# Reshaping an antibody against a bacterial cupin

Aromatic rings, charged side chains and exposed backbone all lie close together on this site of a cupin domain-containing protein from Bacillaceae. That poses a chemical problem: a binder has to cover greasy surface without leaving the neighboring polar groups short of partners. Here an antibody Fv was altered one trial at a time, with each variant compared against the current lead. All structures and binding outcomes came from computation rather than experiment.

Target sequence: MENIFNLQELMNKFKGSEHSYNEFFNTSSMSVGIYELKAGEIDTQQPHTEDELYFIISGESQMFVGENHFTVKDGSFVFVEKNVKHQFYDIKKDLTVIVIFSPAEYTLAK

Starting antibody: VH: QVQLVESGGGLVKPGGSLRLSCVSSGFTDSPYLMSWVRQAPGGGLEWVANIILPDGDTYYVDSVKGRFTSSRDNTKNSLFLQLNSLRAEDTGIYYCTRLNRSDYNWGQGTLVTVSS VL: DVVLTQSPLSLPVILGQPASISCRSSQSLLYKKGQNLLNWFQQRPGQSPRRLIYKASNRASGVPERFSGSGSGTDFTLEISRVEAEDVGIYYCMQSLDDTLTFGQGTKVEIK

The two are predicted to dock like this:
């Protein structure tokens, strides 16, 4: 199991991929990936069965979590409780986001 | 206008070798994935090889492992497939494909015929 | 190994009517964040294949709206809402879940 990851190396590895989300770390207790959305893109994500923590590495966007709406930018952390609707919208600058699931994505799915 | 052009196909006897080329033109970015896909006469599509360009990693279908080698020349926007120890079942049209984000392009193909 | 099974293998259709092609996978094609890694390709007579649908339901650039994809996990469908003459050809599903790619057997669509 890798213990150390470099952000720039991961981003280079995934550059050009058709996937908006690329996972790079997975254990029974958590999974982590990089989520990338272009300015003007529509975020179509659905609620997950796991809690999520988002860290905005770079970008600027509106976001909602449940009924709460706010602006996110470089350095923002956003917590999303399991089963809560959430989406980025009105993306002004390309988003690069670390997403952490606890437990690992789909662990609690039926 | 973007384009992939394959060349190097031909008629060869079993046990022989060929080198296929694929030249890219008109693209403004680097590909993420390039692949070779073949199609037997009257048959379906079969993936043969991948090269993942950020890392240069290559993958092959089991039936060609040890016989086929894919490589790239970055300075000439060229992808190659070395076909060794050819068998009759390797006969078909060989397509070069290029993936970057949602763009998936195919060349016109080059015919390889393996016959005694 | 992932096996994709298409049905039907031959599909005669009438111009202006809908058509539907099924693809079943031996393994789930669901990847992270709900991404089903199933593609649909069209190969017209004498031409190279082109991609119609990626990630189960996304139309590729330049693909008419009459083409749509659906499904998740192991069962996927390509639909043509109103068949046109240029839709004649062979349609393939393809999985891209891991480092290997697998095609279905193909479905030949013919007018009549």
């Amino acid at each position: 199991m890798e213990n150390i990851f470099n952000l720039q190396e991961l981003m280079n590895k995934f550059k050009g991929s058709e996937h908006s989300y690329n996972e790079f770390f997975n254990t029974s207790s958590m999974s982590v990936g990089i989520y990338e959305l272009k300015a003007g893109e529509i975020d179509t994500q659905q609620p997950h069965t796991e809690d999520e923590l988002y860290f905005i590495i770079s970008g600027e966007s509106q976001m909602f979590v449940g009924e709460n709406h706010f602006t996110v930018k470089d350095g923002s952390f956003v917590f999303v409780e399991k089963n809560v609707k959430h989406q980025f919208y009105d993306i002004k600058k390309d988003l690069t986001v670390i997403v952490i699931f606890s437990p690992a994505e789909y662990t609690l799915a039926k | 206008q973007v384009q992939l052009v394959e060349s190097g196909g031909g008629l060869v006897k079993p046990g022989g070798s060929l080198r296929l080329s694929c030249v890219s033109s008109g693209f403004t970015d680097s590909p993420y994935l390039m692949s070779w896909v073949r199609q037997a006469p009257g048959g379906g599509l079969e993936w043969v090889a991948n090269i993942i360009l950020p890392d240069g990693d290559t993958y092959y279908v089991d039936s060609v492992k040890g016989r086929f080698t894919s490589s790239r020349d970055n300075t000439k926007n060229s992808l190659f497939l070395q076909l060794n120890s050819l068998r009759a079942e390797d006969t078909g049209i060989y397509y070069c494909t290029r993936l970057n984000r949602s763009d998936y392009n195919w060349g016109q193909g080059t015919l390889v015929t393996v016959s005694s | 190994d992932v096996v994709l099974t298409q049905s039907p293998l031959s599909l005669p259709v009438i111009l202006g009517q809908p058509a539907s092609i099924s693809c079943r996978s031996s393994q789930s094609l669901l990847y992270k964040k709900g991404q089903n890694l199933l593609n649909w390709f069209q190969q017209r007579p004498g031409q190279s294949p082109r991609r119609l649908i990626y990630k189960a339901s996304n139309r590729a650039s330049g693909v008419p709206e009459r083409f749509s994809g659906s499904g998740s996990g192991t069962d996927f469908t390509l639909e043509i809402s109103r068949v046109e003459a240029e839709d004649v050809g062979i349609y393939y599903c393809m999985q891209s879940l891991d480092d290997t790619l697998t095609f279905g057997q193909g479905t030949k669509v013919e007018i009549k």

Antibody residues are marked HC (heavy chain) or LC (light chain), and unmarked residues belong to the target. Numbering runs sequentially along each chain and follows no antibody scheme.

## Trial 1: HC L99Y and HC R101N

Both replacements fell in CDR-H3. HC Leu99 rested against Glu18, while HC Arg101 made a backbone hydrogen bond with Gly16 and held its positive charge near Lys38. The pair was predicted to weaken binding sharply. The variant could not be placed reliably on the target, so contacts offered no explanation.

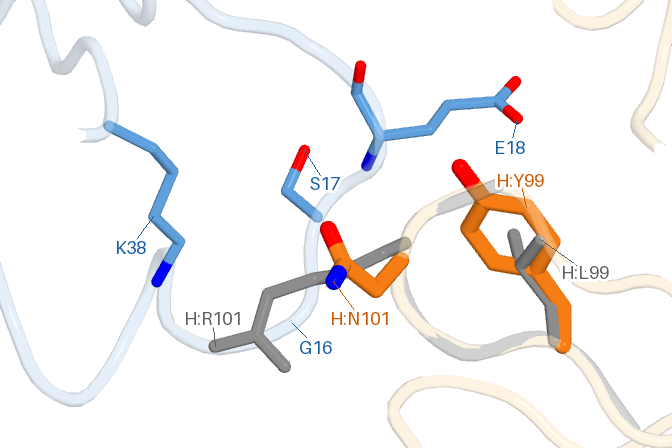
HC L99Y and HC R101N overlaid on the earlier pose near Gly16, Ser17, Glu18 and Lys38, with old side chains gray, new ones orange and target residues blue. In every panel, a dashed line is a polar contact in that particular model; the text goes by what most predictions agree on, which may be fewer bonds.

## Trial 2: HC N100E and LC K33L

HC Asn100 only grazed Gly16. LC Lys33, in CDR-L1, reached into a pocket lined by Tyr21, Tyr35 and His48, hydrogen-bonding to Gln45 and Tyr54 and forming a salt bridge with Glu52. This variant scored far below the starting design and had no dependable pose. Leucine cannot make those polar bonds, though the added glutamate may also have hurt.

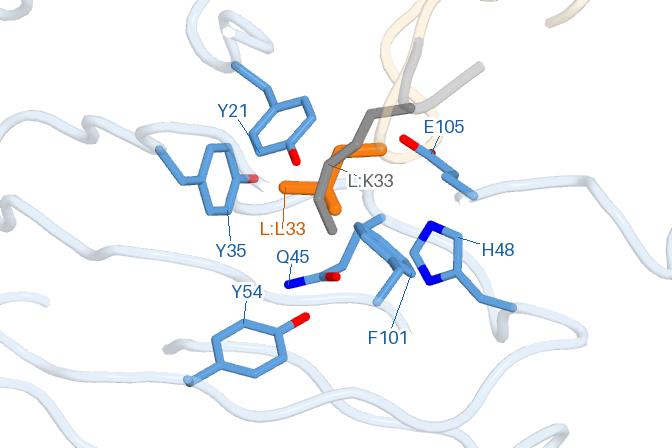
LC K33L among Tyr21, Tyr35, Gln45, His48 and Tyr54.

## Trial 3: HC D57E and LC Y31D

HC Asp57, in CDR-H2, had no lasting contact with the target, and LC Tyr31, in CDR-L1, lay against His19. A much weaker binder was expected from these replacements. No clear pose emerged, but losing the ring beside His19 was a plausible cause.

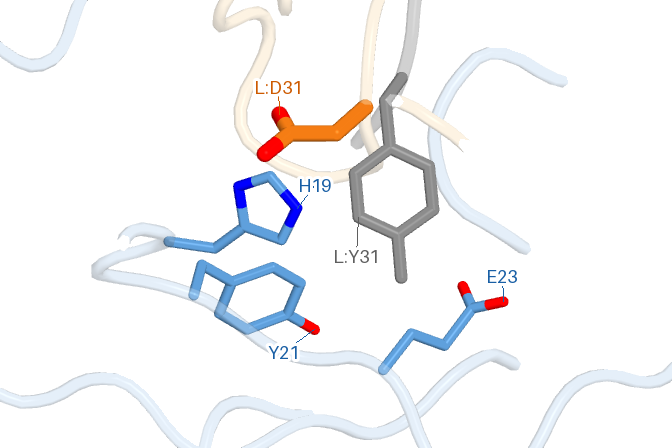
LC Y31D overlaid on the earlier pose, near His19, Tyr21 and Glu23.

## Trial 4: LC K33F

Phenylalanine alone replaced LC Lys33, which had combined packing with polar bonds in the pocket. The variant scored about level with the current lead and was not kept. The ring met Tyr21, Tyr35, Gln45, His48 and Phe101, and its backbone bonded to Thr44 and Gln45. Aromatic packing apparently made up for the lost salt bridge and side-chain hydrogen bonds.

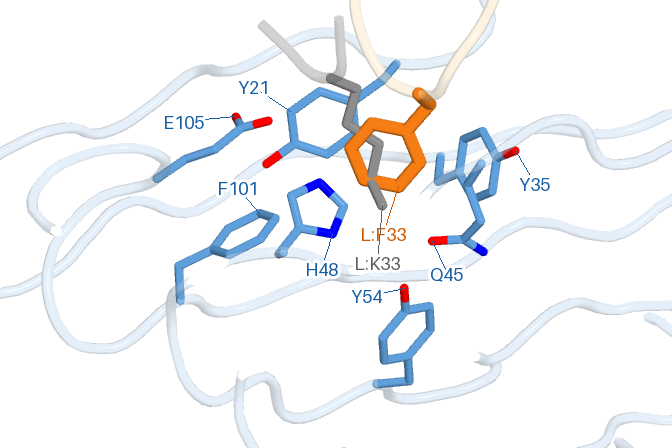
LC K33F with Tyr21, Tyr35, Gln45, His48 and Phe101.

## Trial 5: LC L30W and LC G34D

In CDR-L1, LC Leu30 brushed Tyr106, and the backbone of LC Gly34 hydrogen-bonded to the same residue. Together the replacements were predicted to weaken binding. LC Trp30 leaned on Tyr106, while LC Asp34 touched Gln45 and Gln46 but lacked the backbone bond. Glycine permits turns that other residues resist, so the loop may have been strained.

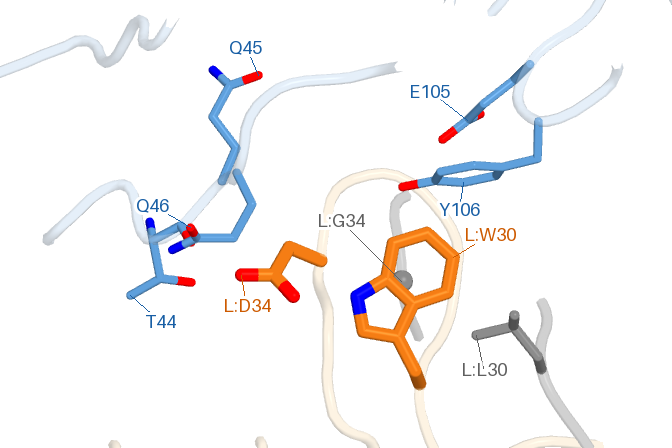
LC L30W and LC G34D near Gln45, Gln46 and Tyr106.

## Trial 6: HC T58K and LC L37V

HC Thr58, in CDR-H2, made no persistent contact, whereas LC Leu37, in CDR-L1, sat against His19. The variant scored below the current lead, and its placement was uncertain. The shorter valine may have left His19 less well supported.

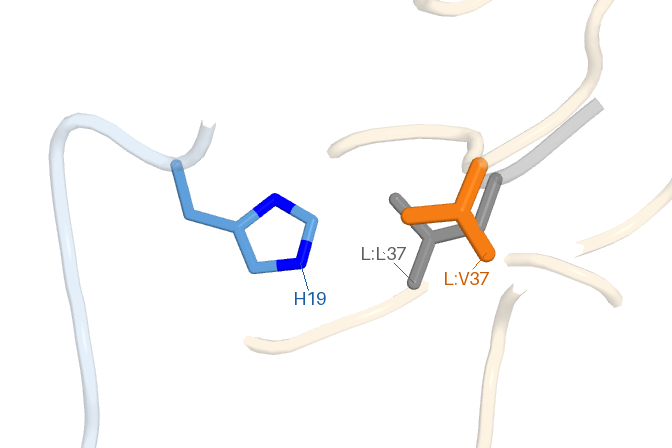
LC L37V overlaid on the earlier pose beside His19.

## Trial 7: HC Y32S and HC N100K

HC Tyr32, in CDR-H1, covered Gly16 and Ser17, and HC Asn100 lay at the fringe of that patch. Binding was predicted to weaken greatly, and no trustworthy pose was found. Serine would cover much less surface, and the new lysine might be repelled by Lys13 and Lys15, but the effects could not be separated.

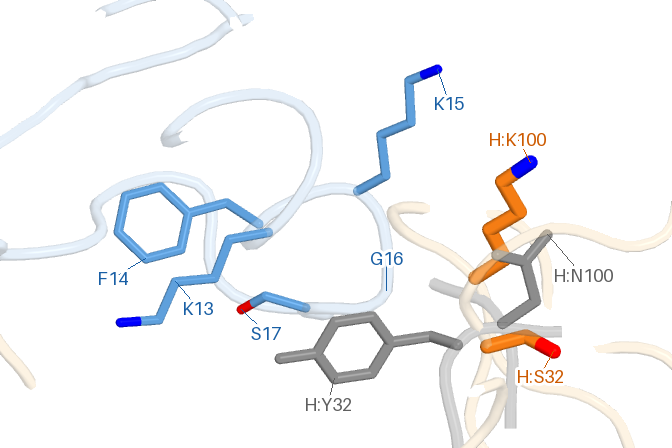
HC Y32S and HC N100K by the stretch from Lys13 to Ser17.

## Trial 8: HC R101N and LC K33F

This trial replaced HC Arg101, which bonded to Gly16 near Lys38, and LC Lys33, which occupied the pocket. The combination was predicted to strengthen binding and became the current lead.

LC Phe33 settled among the aromatic residues and also reached Val99. HC Asn101 kept the Gly16 bond and packed against Lys38. Since LC K33F alone had been neutral, the asparagine seemed to tip the balance, probably by removing charge repulsion. That benefit depended on context, as it had not carried the variant in trial 1.

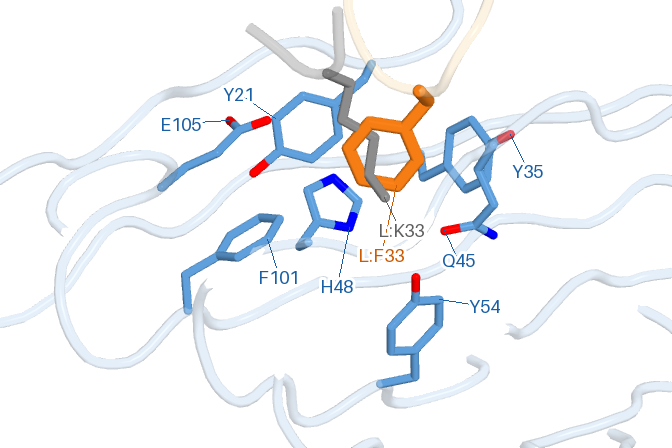
LC K33F amid Tyr21, Tyr35, Gln45, His48 and Phe101.

## Trial 9: HC N100Y

Tyrosine took the place of HC Asn100, which had scarcely reached Gly16. The result was expected to be a stronger binder and took over as the current lead. HC Tyr100 lay against Lys15, and neighboring HC Asn101 moved its backbone bond from Gly16 to Lys15. A broad, uncharged ring likely suited the long hydrocarbon stem of that lysine.

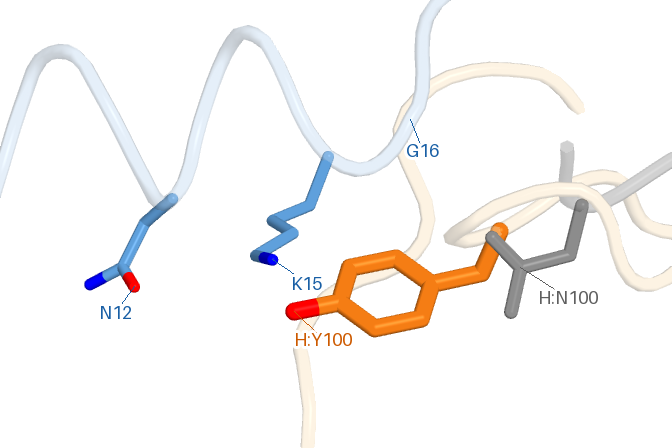
HC N100Y beside Asn12, Lys15 and Gly16.

## Trial 10: LC F33E and LC Y54R

LC Phe33 filled the pocket, and the framework residue LC Tyr54 packed on and hydrogen-bonded to Glu41. With both replaced, the design scored far below the current lead. LC Arg54 formed a salt bridge with Glu41, and LC Glu33 bonded to His48, but the packing on Val99 and Phe101 disappeared. An acid placed close to Glu105 probably added to the cost.

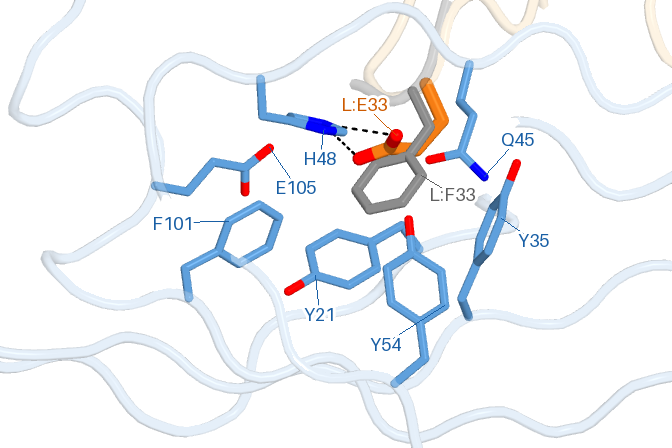
LC F33E near Tyr21, Tyr35, His48, Phe101 and Glu105.

## Trial 11: HC L99Y and LC L37M

HC Leu99 now spanned Gly16, Ser17 and Glu18, while LC Leu37 still touched His19. Predicted binding was essentially unchanged, so the current lead stayed. HC Tyr99 covered the same residues, and LC Met37 extended to Glu18. HC Tyr104 gained a hydrogen bond to Glu18 as LC Tyr54 lost its bond to Glu41, perhaps an even trade.

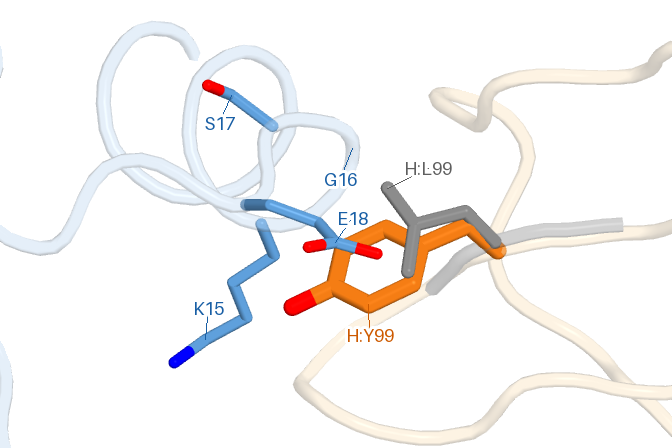
HC L99Y along Lys15, Gly16, Ser17 and Glu18.

## Trial 12: HC L99Y and LC S57Y

Tyrosines replaced HC Leu99, over Gly16 to Glu18, and LC Ser57, a CDR-L2 residue just within reach of Ile42. This pairing scored above the current lead and was carried forward. HC Tyr99 added a hydrogen bond to the Ser17 backbone, and LC Tyr57 rested on Thr44. The larger side chains probably extended the interface, though neither was tested alone.

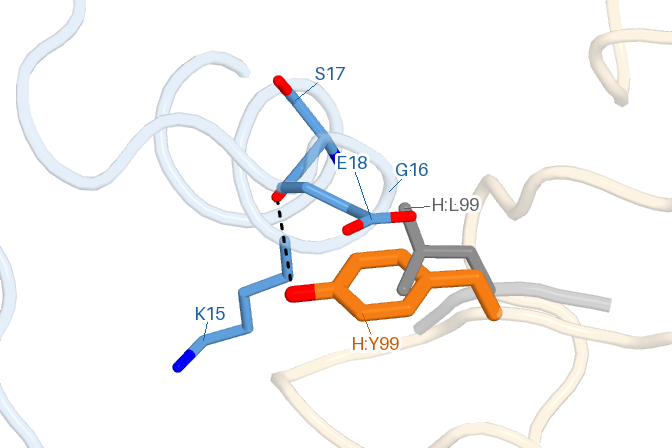
HC L99Y with the segment from Lys15 to Glu18.

## Trial 13: HC N101R and LC N58A

HC Asn101 packed against and hydrogen-bonded to Lys15. LC Asn58, in CDR-L2, bonded to the Ile42 backbone. Replacing them was predicted to weaken binding severely and left no reliable pose. Arginine restored a positive charge near Lys15 and Lys38, and alanine could not supply the side-chain bond, so either could have been responsible.

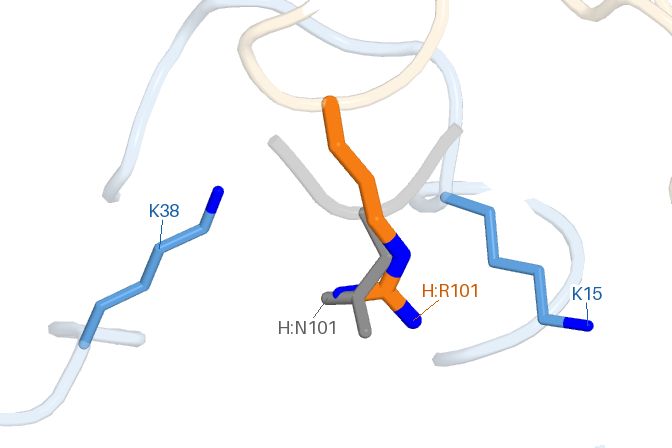
HC N101R near Lys15 and Lys38.

## Trial 14: HC Y100K and LC Y31A

HC Tyr100 lay on Lys15, while LC Tyr31 packed against His19 and hydrogen-bonded to both His19 and the Tyr21 backbone. The variant was expected to be a far weaker binder. HC Lys100 found no stable partner, LC Ala31 hardly reached His19, and HC Asn101 lost its backbone bond to Lys15. Both chains had given up a ring's worth of contact, which likely explained the drop.

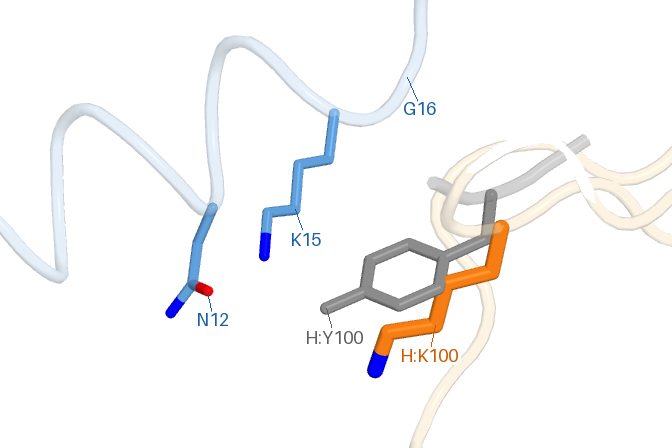
HC Y100K near Asn12, Lys15 and Gly16.

## Trial 15: LC Y31H and LC S96H

Histidines replaced LC Tyr31, which engaged His19 and the Tyr21 backbone, and LC Ser96, a CDR-L3 residue touching and bonded to Glu18. The design scored far below the current lead. The histidines kept the contacts with His19 and Glu18, but the Tyr21 bond vanished, as did one from LC Gln35 to the Ser20 backbone. These modest losses only partly accounted for so large a fall.

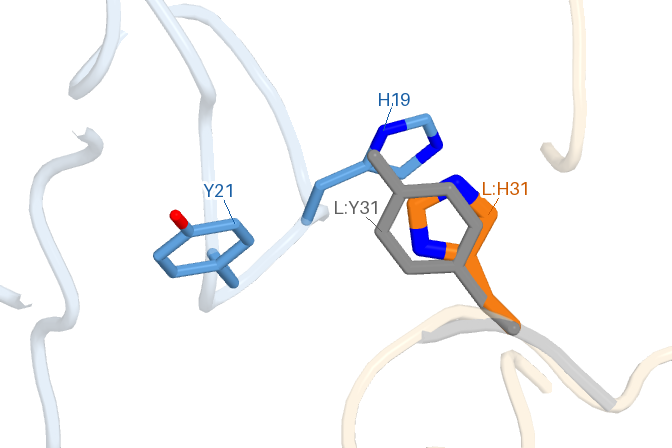
LC Y31H beside His19 and Tyr21.

## Trial 16: LC F33V

Valine alone replaced LC Phe33, whose ring touched Tyr21, Tyr35, Gln45, His48, Val99 and Phe101. This was predicted to weaken binding drastically, and the complex had no well-defined pose. Valine is hydrophobic too, but it was probably too short to fill the pocket.

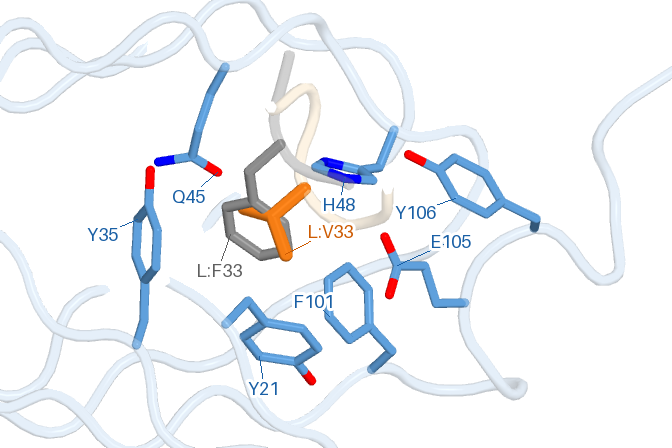
LC F33V with Tyr21, Tyr35, Gln45, His48 and Phe101.

## Trial 17: LC F33Q

The same pocket-filling LC Phe33 was exchanged for glutamine. A considerably weaker binder was expected. LC Gln33 still touched Tyr21 and Tyr35 and kept the backbone bond with Gln45, but no longer packed on His48, Val99 or Phe101. It seemed to offer neither the broad face of phenylalanine nor the reach and charge of the original lysine.

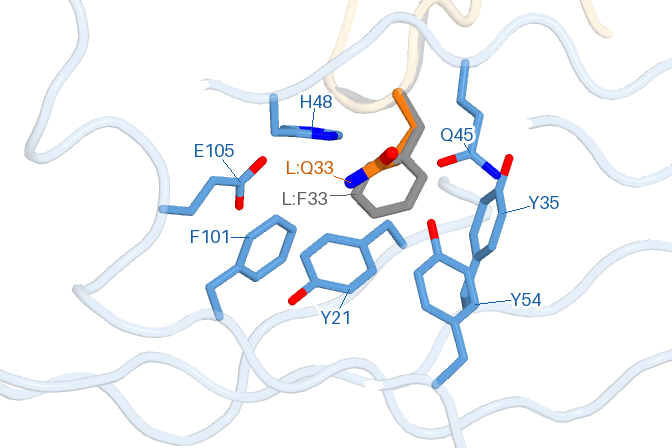
LC F33Q among Tyr21, Tyr35, Gln45, His48 and Phe101.

## Trial 18: LC K55S and LC L101K

LC Lys55, in CDR-L2, hydrogen-bonded to Ser20 and formed a salt bridge with Glu41. LC Leu101, in CDR-L3, had no consistent target contact. The replacements were predicted to strengthen binding, making this the current lead.

LC Ser55 fell out of steady contact, while LC Lys101 formed a salt bridge with Glu18. LC Gln35 and LC Leu37 also gained contacts with Glu18. Positive charge may have been more useful there than at Glu41, although the replacements were only tested together.

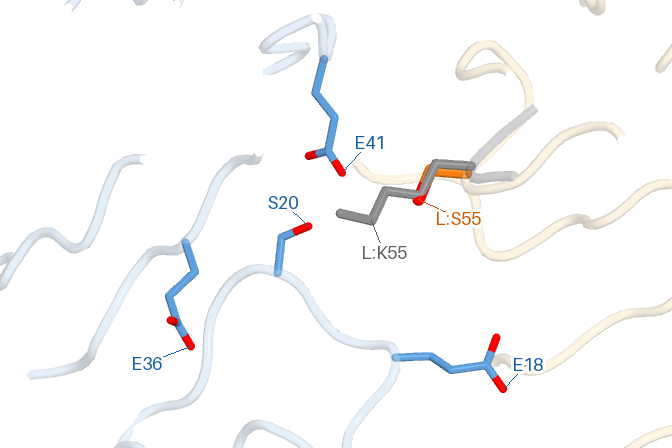
LC K55S near Glu18, Ser20, Glu36 and Glu41.

## The resulting antibody

The best design overall came from trial 18. It carried HC L99Y, N100Y and R101N with LC K33F, K55S, S57Y and L101K. It scored far above the starting antibody, and its interface was predicted with confidence.

Final antibody: VH: QVQLVESGGGLVKPGGSLRLSCVSSGFTDSPYLMSWVRQAPGGGLEWVANIILPDGDTYYVDSVKGRFTSSRDNTKNSLFLQLNSLRAEDTGIYYCTRYYNSDYNWGQGTLVTVSS VL: DVVLTQSPLSLPVILGQPASISCRSSQSLLYKFGQNLLNWFQQRPGQSPRRLIYSAYNRASGVPERFSGSGSGTDFTLEISRVEAEDVGIYYCMQSLDDTKTFGQGTKVEIK

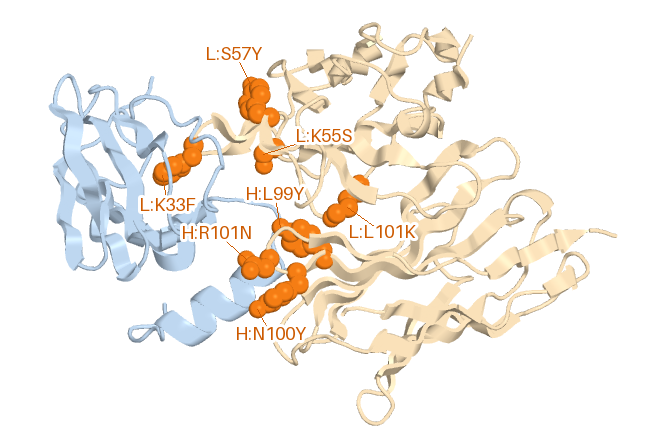
The final complex, with the target pale blue, the antibody pale orange and side chains that differ from the start as orange spheres.

## What this target wants

The predictions favored phenylalanine at LC 33, filling the pocket of Tyr21, Tyr35, His48, Val99 and Phe101, with its backbone bonded to Thr44 and Gln45. Lysine did about as well in the starting design, while valine and glutamine were poor substitutes. Nearby, the favored designs kept LC Tyr31 and LC Leu37 against His19, with glycine at LC 34.

Along Lys15 to Glu18, the predictions favored uncharged CDR-H3 residues: tyrosine at HC 100, asparagine at HC 101 and, less certainly, tyrosine at HC 99. Glu18 was best served by hydrogen-bond donors and positive charges, supplied by HC Tyr104, LC Ser96, LC Arg51 and LC Lys101. LC Tyr54, LC Tyr57 and LC Asn58 covered the loop from Glu41 to Thr44.

The changes to avoid, with the caveat that most were tested in pairs, were a small or acidic residue at LC 33, removal of the LC Tyr31 ring, and positive charge facing Lys15 and Lys38.